Biochemist: The starting design is a 71-residue minibinder against the LPS assembly lipoprotein LptE.

Target: MSLLVSACGFTPLYAPHGQDIGIVSTLASIAVQAPNDSVNRALRISLEDKLHANGLAAPQYTLVLTSALTKSDVALQQDTEVTRSNLTLRTTFNLQNLETGETEYQAKAFGIVAYNRVTSEFANIIAERDAEARVANQVAQEIHTKLAIYFERLTSQQGAS

Starting binder: SIEETEAMLEQSRAMLAQLEENMEFLEERRDNPETREQVEASLEHYASFRDDVREDRAEFQEEFRRMLAQQ

A model of the two together, with the target as the first chain:
């Protein structure tokens, strides 16, 4: 059923000018694929929220994500107890055109966030989960920006042709 | 846009500053035998991560320069 068409047709958009209209629509056509672990799921959700902020369009691209998350210590107490850690996230993303199957754009994105460790292991699990969400959001923002820049450049080249 | 590229370059600059601060903190603690292995592993990781961010940032500094030249 086409009941969701009203959301696409009547979704209030900040009346983007020229290239912005084309880029918003193109970003909405990107389907995100990521591994099913916790940080990659948070990354996919955060990135989808950014790419599809103005609604979904028919898929034209698949964005394939590959991530490496590392926990590293920053502050240690005198008795070697870790009190502060960082999560660093490296993500490689590949933008594939669904019609051609070709990778059109490949790049990396990076994030770093800190969290504190306490004596309660349950609280530490929660803090690490929160840090994963924060670093995922940081990387998702960078990916969104890099995709927007890519399509701005691509659209400019096509317009000049 | 130029504004988006500029914001991203500022984000990577802040990230590099944080990495340098982390590494300086750990360097001061390199000689503690109880934590040496942990400290050295963290330093190696942060240095590798810093190098990757620097390489990525250099690519986008060049992109920013191209955008300005096209105005």
């Amino acid at each position: 059923m086409s009941l969701l068409v009203s959301a696409c047709g009547f979704t209030p958009l900040y009346a983007p000018h020229g290239q912005d209209i084309g880029i918003v629509s193109t970003l909405a056509s990107i389907a995100v694929q990521a591994p099913n672990d916790s940080v990659n799921r948070a990354l996919r959700i955060s990135l989808e929220d950014k790419l599809h902020a103005n609604g979904l369009a028919a898929p034209q691209y698949t964005l394939v994500l590959t991530s490496a998350l590392t926990k590293s210590d920053v502050a240690l107490q005198q008795d070697t107890e870790v009190t502060r850690s960082n999560l660093t996230l490296r993500t490689t993303f590949n933008l594939q055109n669904l019609e051609t199957g070709e990778t059109e754009y490949q790049a990396k994105a990076f994030g770093i966030v800190a969290y504190n460790r306490v004596t309660s292991e349950f609280a530490n699990i929660i803090a690490e989960r929160d840090a994963e969400a924060r670093v995922a959001n940081q990387v998702a923002q960078e990916i969104h920006t890099k995709l927007a820049i890519y399509f701005e450049r691509l659209t400019s080249q096509q317009g000049a042709s | 846009s130029i504004e988006e590229t500029e914001a991203m370059l500022e984000q990577s600059r802040a990230m590099l500053a944080q990495l340098e601060e982390n590494m300086e903190f750990l360097e001061e603690r390199r000689d503690n035998p109880e934590t040496r292995e942990q400290v050295e592993a963290s330093l190696e990781h942060y240095a590798s991560f810093r190098d990757d961010v620097r390489e990525d940032r250099a690519e986008f500094q060049e992109e920013f320069r191209r955008m300005l030249a096209q105005q």

How does it sit?

Structural biologist: Every structure and binding outcome here is predicted, not measured. Two binder helices lie across the target's strands and a neighboring helix. Binder Met15, Phe49, Asp52, Val53 and Asp56 gather around target Phe110, while binder Met8 and Phe60 rest against the target helix.

Biochemist: What does changing binder aspartate 56 to asparagine do?

Structural biologist: The variant ranks higher and becomes the running best. The aspartate, on the second helix, paired with target Lys146 but sat near negatively charged Glu142. Asparagine hydrogen-bonds to both, probably relieving repulsion, and binder Glu59 picks up the salt bridge.

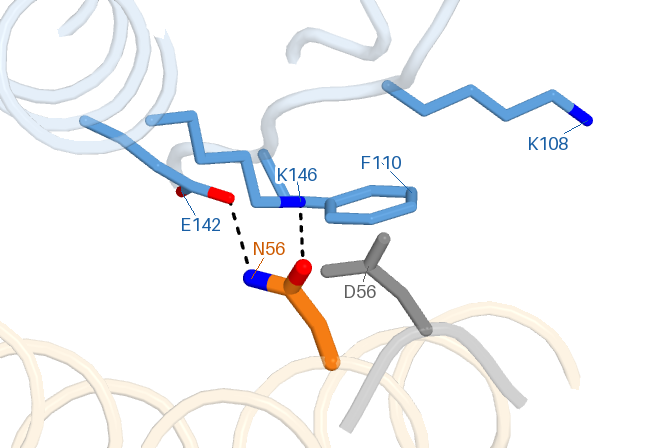
Aspartate 56 to asparagine, with the old side chain gray, the new one orange, and target Lys108, Phe110, Glu142 and Lys146 blue. In every panel, a dashed line is a polar contact in that particular model; a bond that most other predictions lack is treated as absent in the text.

Biochemist: And valine 53 to phenylalanine?

Structural biologist: It underperforms badly in silico. Either residue touches target Phe110, but binder Met15 now loses that ring and binder Leu19 loses target Ile112. The added bulk seems to disturb neighboring packing.

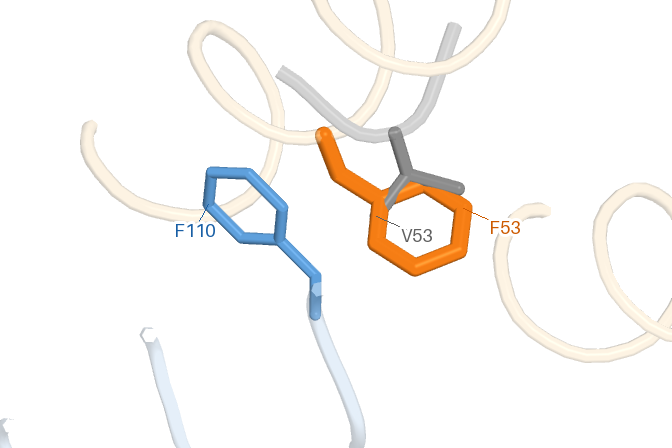
Valine 53 to phenylalanine, beside target Phe110.

Biochemist: Glutamate 59 to lysine?

Structural biologist: That ranks far lower. The salt bridge to target Lys146 disappears, and the new lysine finds no lasting partner, plausibly because like charges repel.

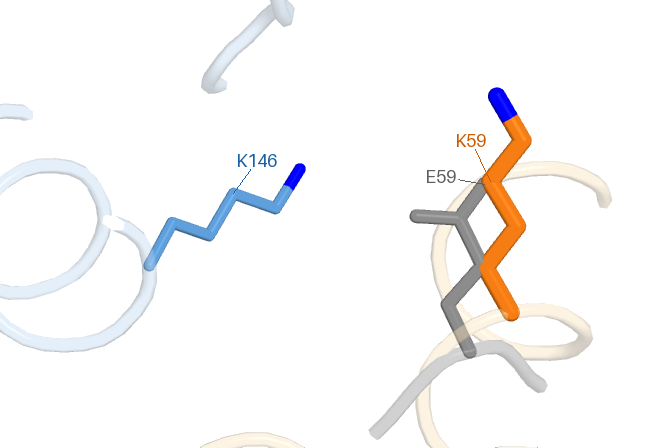
Glutamate 59 to lysine, with target Lys146.

Biochemist: What about serine 1 to leucine, methionine 8 to glutamine and serine 42 to aspartate?

Structural biologist: Together they outperform the running best in silico, and all are carried forward. Where serine had no stable contact, Leu1 nestles against target Ala148, Ile149 and Glu152 and makes a backbone hydrogen bond with target Gly18. Binder Gln8 keeps target Glu142 and Thr145 but drops Gln141, while position 42 still only grazes the surface. No single edit can take the credit.

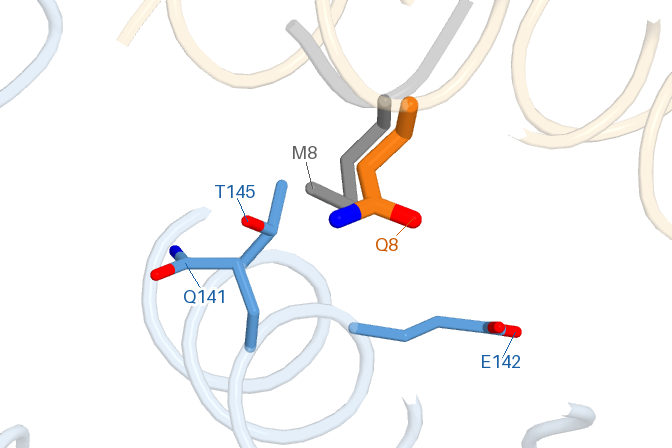
Methionine 8 to glutamine, with target Gln141, Glu142 and Thr145.

Biochemist: From there, aspartate 42 to asparagine?

Structural biologist: The ranking hardly moves, so aspartate stays. A glancing contact becomes a hydrogen bond to the backbone of target Asp73, without evident benefit.

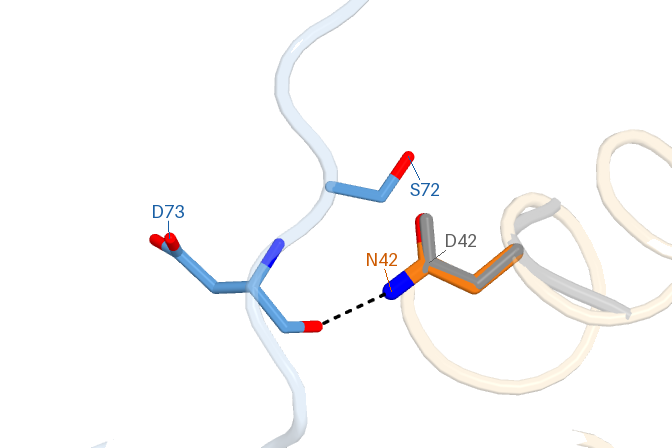
Aspartate 42 to asparagine near target Ser72 and Asp73, with the old binder overlaid on the new pose.

Biochemist: Valine 53 to tyrosine?

Structural biologist: It is far inferior by the score. Tyrosine still meets target Phe110, but binder Met15 loses both that residue and target Gly111. As with phenylalanine, the ring probably crowds this spot.

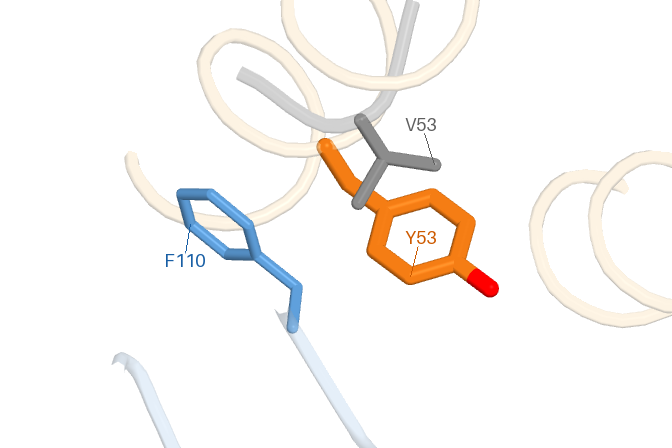
Valine 53 to tyrosine, beside target Phe110.

Biochemist: How does aspartate 42 to lysine fare?

Structural biologist: About level with the running best. Lysine also bonds to the backbone of target Asp73, and the tolerated reversal suggests that charge matters little here.

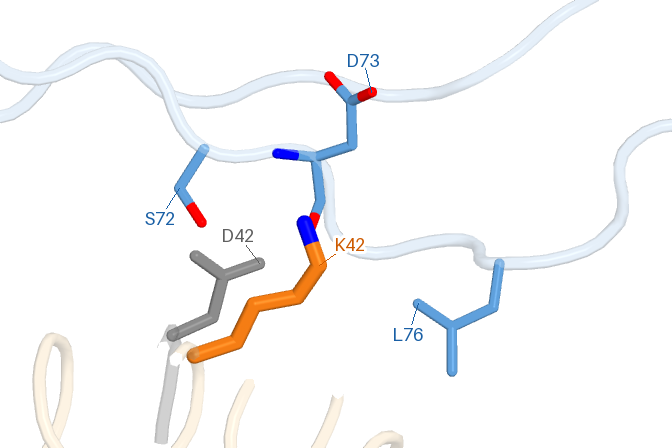
Aspartate 42 to lysine, with target Ser72, Asp73 and Leu76.

Biochemist: Glutamate 3 to isoleucine?

Structural biologist: The rank is essentially unchanged. Neither side chain, early in the first helix, engages the target consistently.

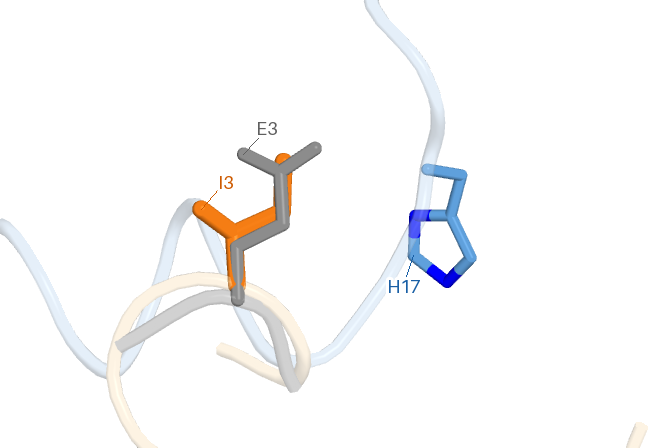
Glutamate 3 to isoleucine, with target His17.

Biochemist: Suppose we combine leucine 1 to asparagine, valine 53 to isoleucine and glutamine 70 to glycine?

Structural biologist: That variant ranks lower. Asn1 merely brushes the target helix where leucine was seated, and the bond to target Gly18 goes. Ile53 retains target Phe110, while Gly70 gives up a faint contact with target Glu152. Lost packing, crowding or glycine's helix-loosening tendency could each contribute.

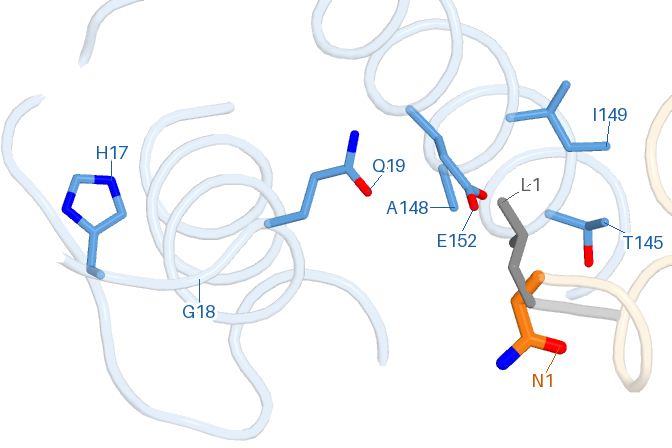
Leucine 1 to asparagine, with target residues including Gly18, Ala148, Ile149 and Glu152.

Biochemist: Glutamate 3 to glutamine, glutamine 11 to tyrosine and aspartate 42 to glutamate?

Structural biologist: They roughly tie with the running best. Position 3 remains unengaged, Tyr11 adds a hydrogen bond to an existing contact with target Gln138, and Glu42 bonds to the backbone of target Asp73. Such bonds may just replace bonds to water.

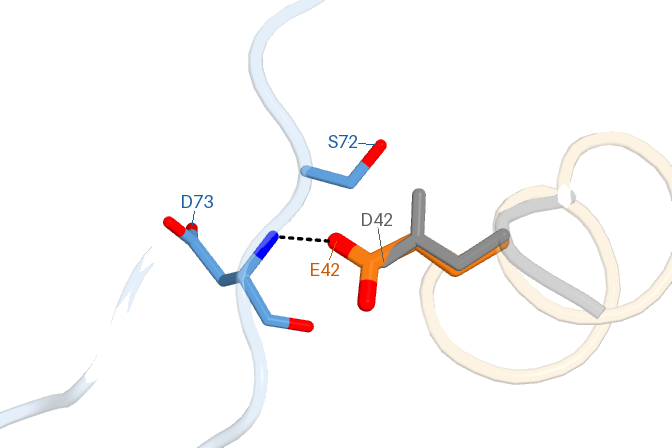
Aspartate 42 to glutamate, with target Ser72 and Asp73.

Biochemist: What of leucine 1 to serine, phenylalanine 25 to valine and glutamate 63 to methionine?

Structural biologist: The variant ranks about the same. Ser1 sheds most of leucine's contacts, Val25 loses target Ala75, and Met63 keeps target Ile149 but forfeits the salt bridge to target Arg153. The contacts don't explain the tie, which cautions against calling Leu1 essential.

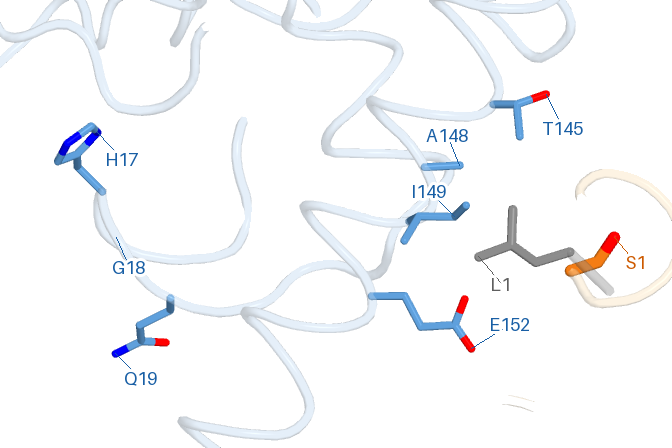
Leucine 1 to serine, with target residues including Gly18, Ala148, Ile149 and Glu152.

Biochemist: Phenylalanine 49 to histidine?

Structural biologist: It underperforms in silico. From the second helix, phenylalanine spans target Thr88, Leu89, Arg90, Phe110 and Gly111. Histidine hydrogen-bonds to that glycine's backbone but loses the leucine. This strand surface apparently prefers a larger, less polar ring.

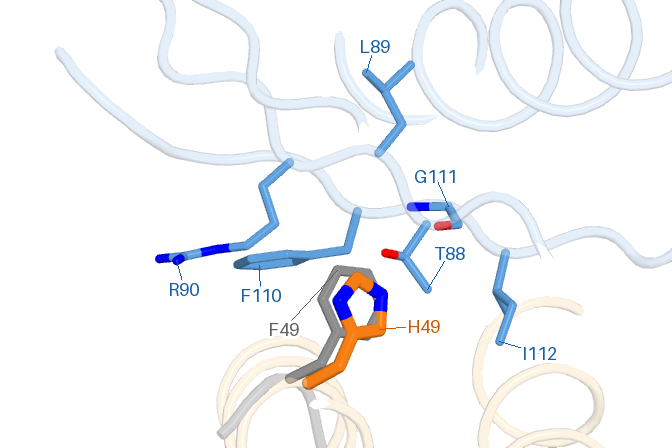
Phenylalanine 49 to histidine, with target Thr88 through Arg90 and Phe110 through Ile112.

Biochemist: And glutamate 21 to alanine, phenylalanine 49 to alanine and glutamate 63 to asparagine?

Structural biologist: The combination is inferior by the score. Position 21 has no lasting contact either way, and Asn63 trades the salt bridge with target Arg153 for a hydrogen bond. Ala49 scarcely reaches target Arg90, making the missing ring the likeliest cause, though it isn't isolated.

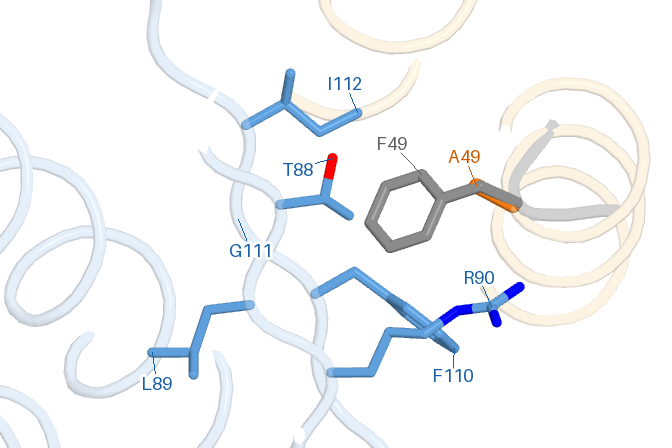
Phenylalanine 49 to alanine, with target residues including Thr88, Arg90 and Phe110.

Biochemist: Glutamine 8 to asparagine, glutamine 11 to asparagine and aspartate 52 to arginine?

Structural biologist: This ranks much lower. The shorter amides let go of target Glu142 and Gln138, respectively. Arg52 puts a positive charge where aspartate paired with target Arg90, and binder Phe49 loses that arginine too. Repulsion is plausible, but the shortened side chains may share the blame.

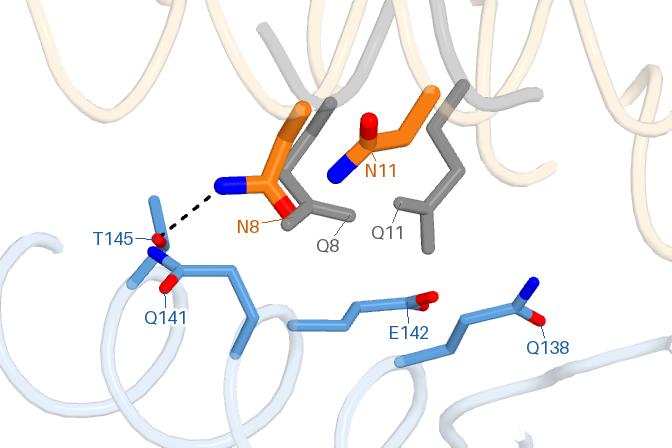
Glutamine 8 to asparagine and glutamine 11 to asparagine, with target Gln138, Gln141, Glu142 and Thr145.

Biochemist: What does phenylalanine 25 to valine do alone?

Structural biologist: It leaves the ranking about where it was. Valine keeps target Val74 and loses Ala75, so the ring's extra reach from the first helix looks dispensable.

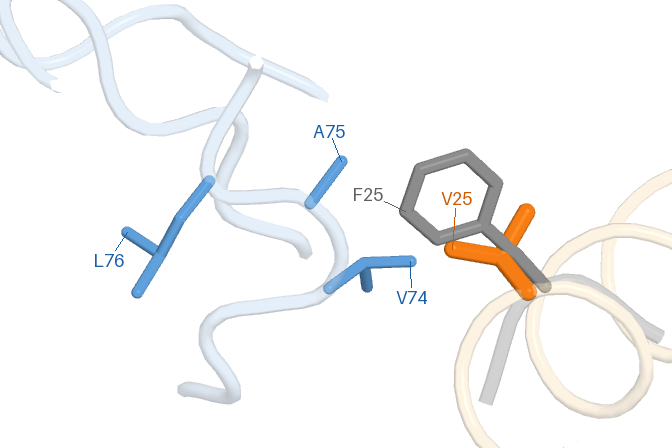
Phenylalanine 25 to valine, with target Val74, Ala75 and Leu76.

Biochemist: Glutamate 4 to alanine, phenylalanine 49 to isoleucine and arginine 66 to tyrosine?

Structural biologist: In silico, they underperform. Ala4 loses the hydrogen bond to target Gln19, Tyr66 loses the salt bridge to target Glu152, and Ile49 retains only target Thr88. Any of these losses could matter.

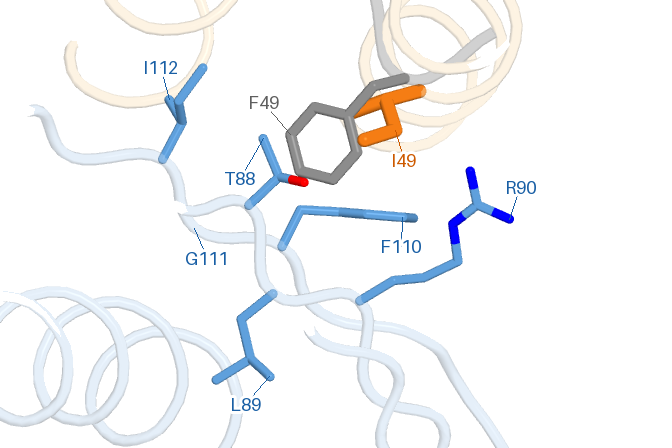
Phenylalanine 49 to isoleucine, with target residues including Thr88, Arg90 and Phe110.

Biochemist: How about arginine 29 to glutamine, tyrosine 46 to phenylalanine and glutamate 63 to aspartate?

Structural biologist: There is no real change in rank. Gln29 bonds to the backbone of target Ala75, which arginine only skimmed. Phe46 still lies against target Ser72 and Val74, and Asp63 preserves the salt bridge to target Arg153, so much of the chemistry survives.

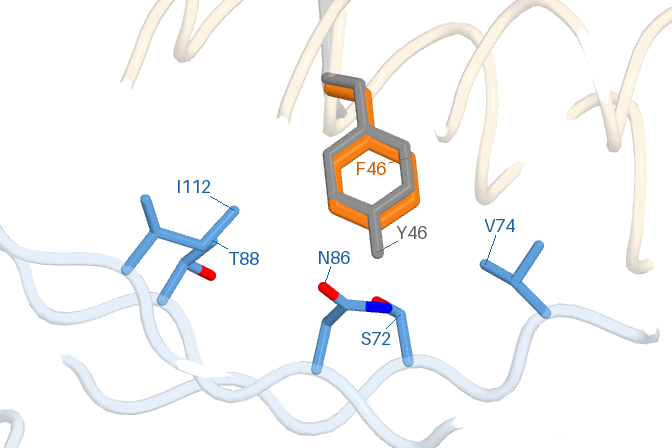
Tyrosine 46 to phenylalanine, with target residues including Ser72, Val74 and Asn86.

Biochemist: Leucine 19 to phenylalanine, glutamate 21 to aspartate and phenylalanine 49 to leucine?

Structural biologist: That variant is far inferior by the score. Position 19 still touches target Ile112 and position 21 stays free, but Leu49 holds only target Thr88. Hydrophobicity alone seems unable to replace the flat ring, although added bulk at 19 may also hurt.

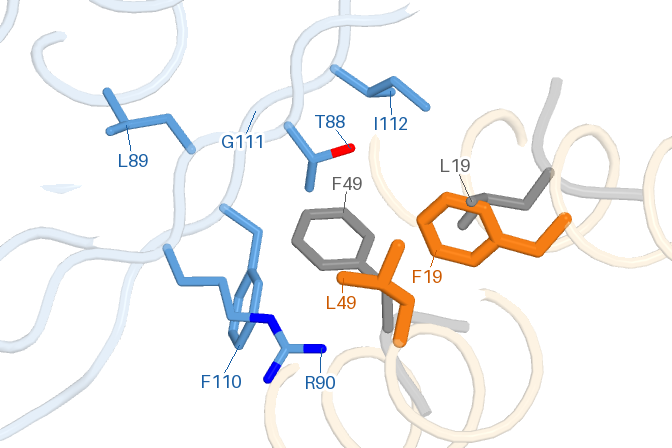
Phenylalanine 49 to leucine and leucine 19 to phenylalanine, with target residues including Thr88, Phe110 and Ile112.

Biochemist: Which design comes out best overall?

Structural biologist: The one combining aspartate 56 to asparagine with serine 1 to leucine, methionine 8 to glutamine and serine 42 to aspartate. It ranks higher than the start, and its interface is confidently predicted.

Final binder: LIEETEAQLEQSRAMLAQLEENMEFLEERRDNPETREQVEADLEHYASFRDDVRENRAEFQEEFRRMLAQQ

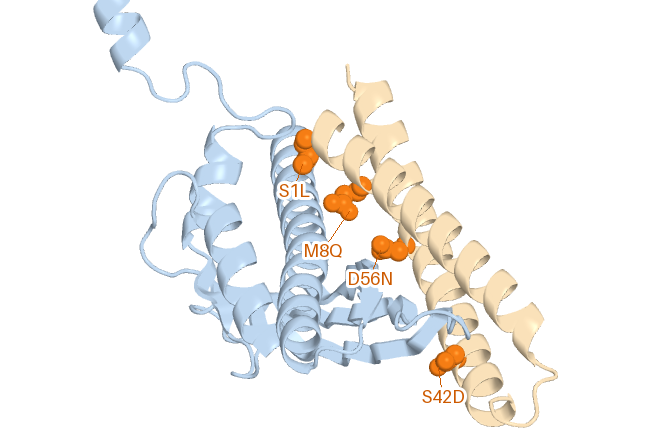
The final complex, with the target pale blue, the binder pale orange and side chains that differ from the start as orange spheres.

Biochemist: So what does this target want from a binder?

Structural biologist: The predictions favor a close fit around target Phe110: a flat, nonpolar phenylalanine at binder position 49, a compact valine at 53, and undisturbed packing by Met15. They favor a neutral amide at 56, between target Glu142 and Lys146, and probably an acid at 52 facing target Arg90. Binder Leu1 and Gln8 are supported only as part of a combination, while positions 3, 25 and 42 tolerate the substitutions tried. The things to avoid are aromatic bulk at 53, smaller or more polar residues at 49, lysine at 59 and probably arginine at 52.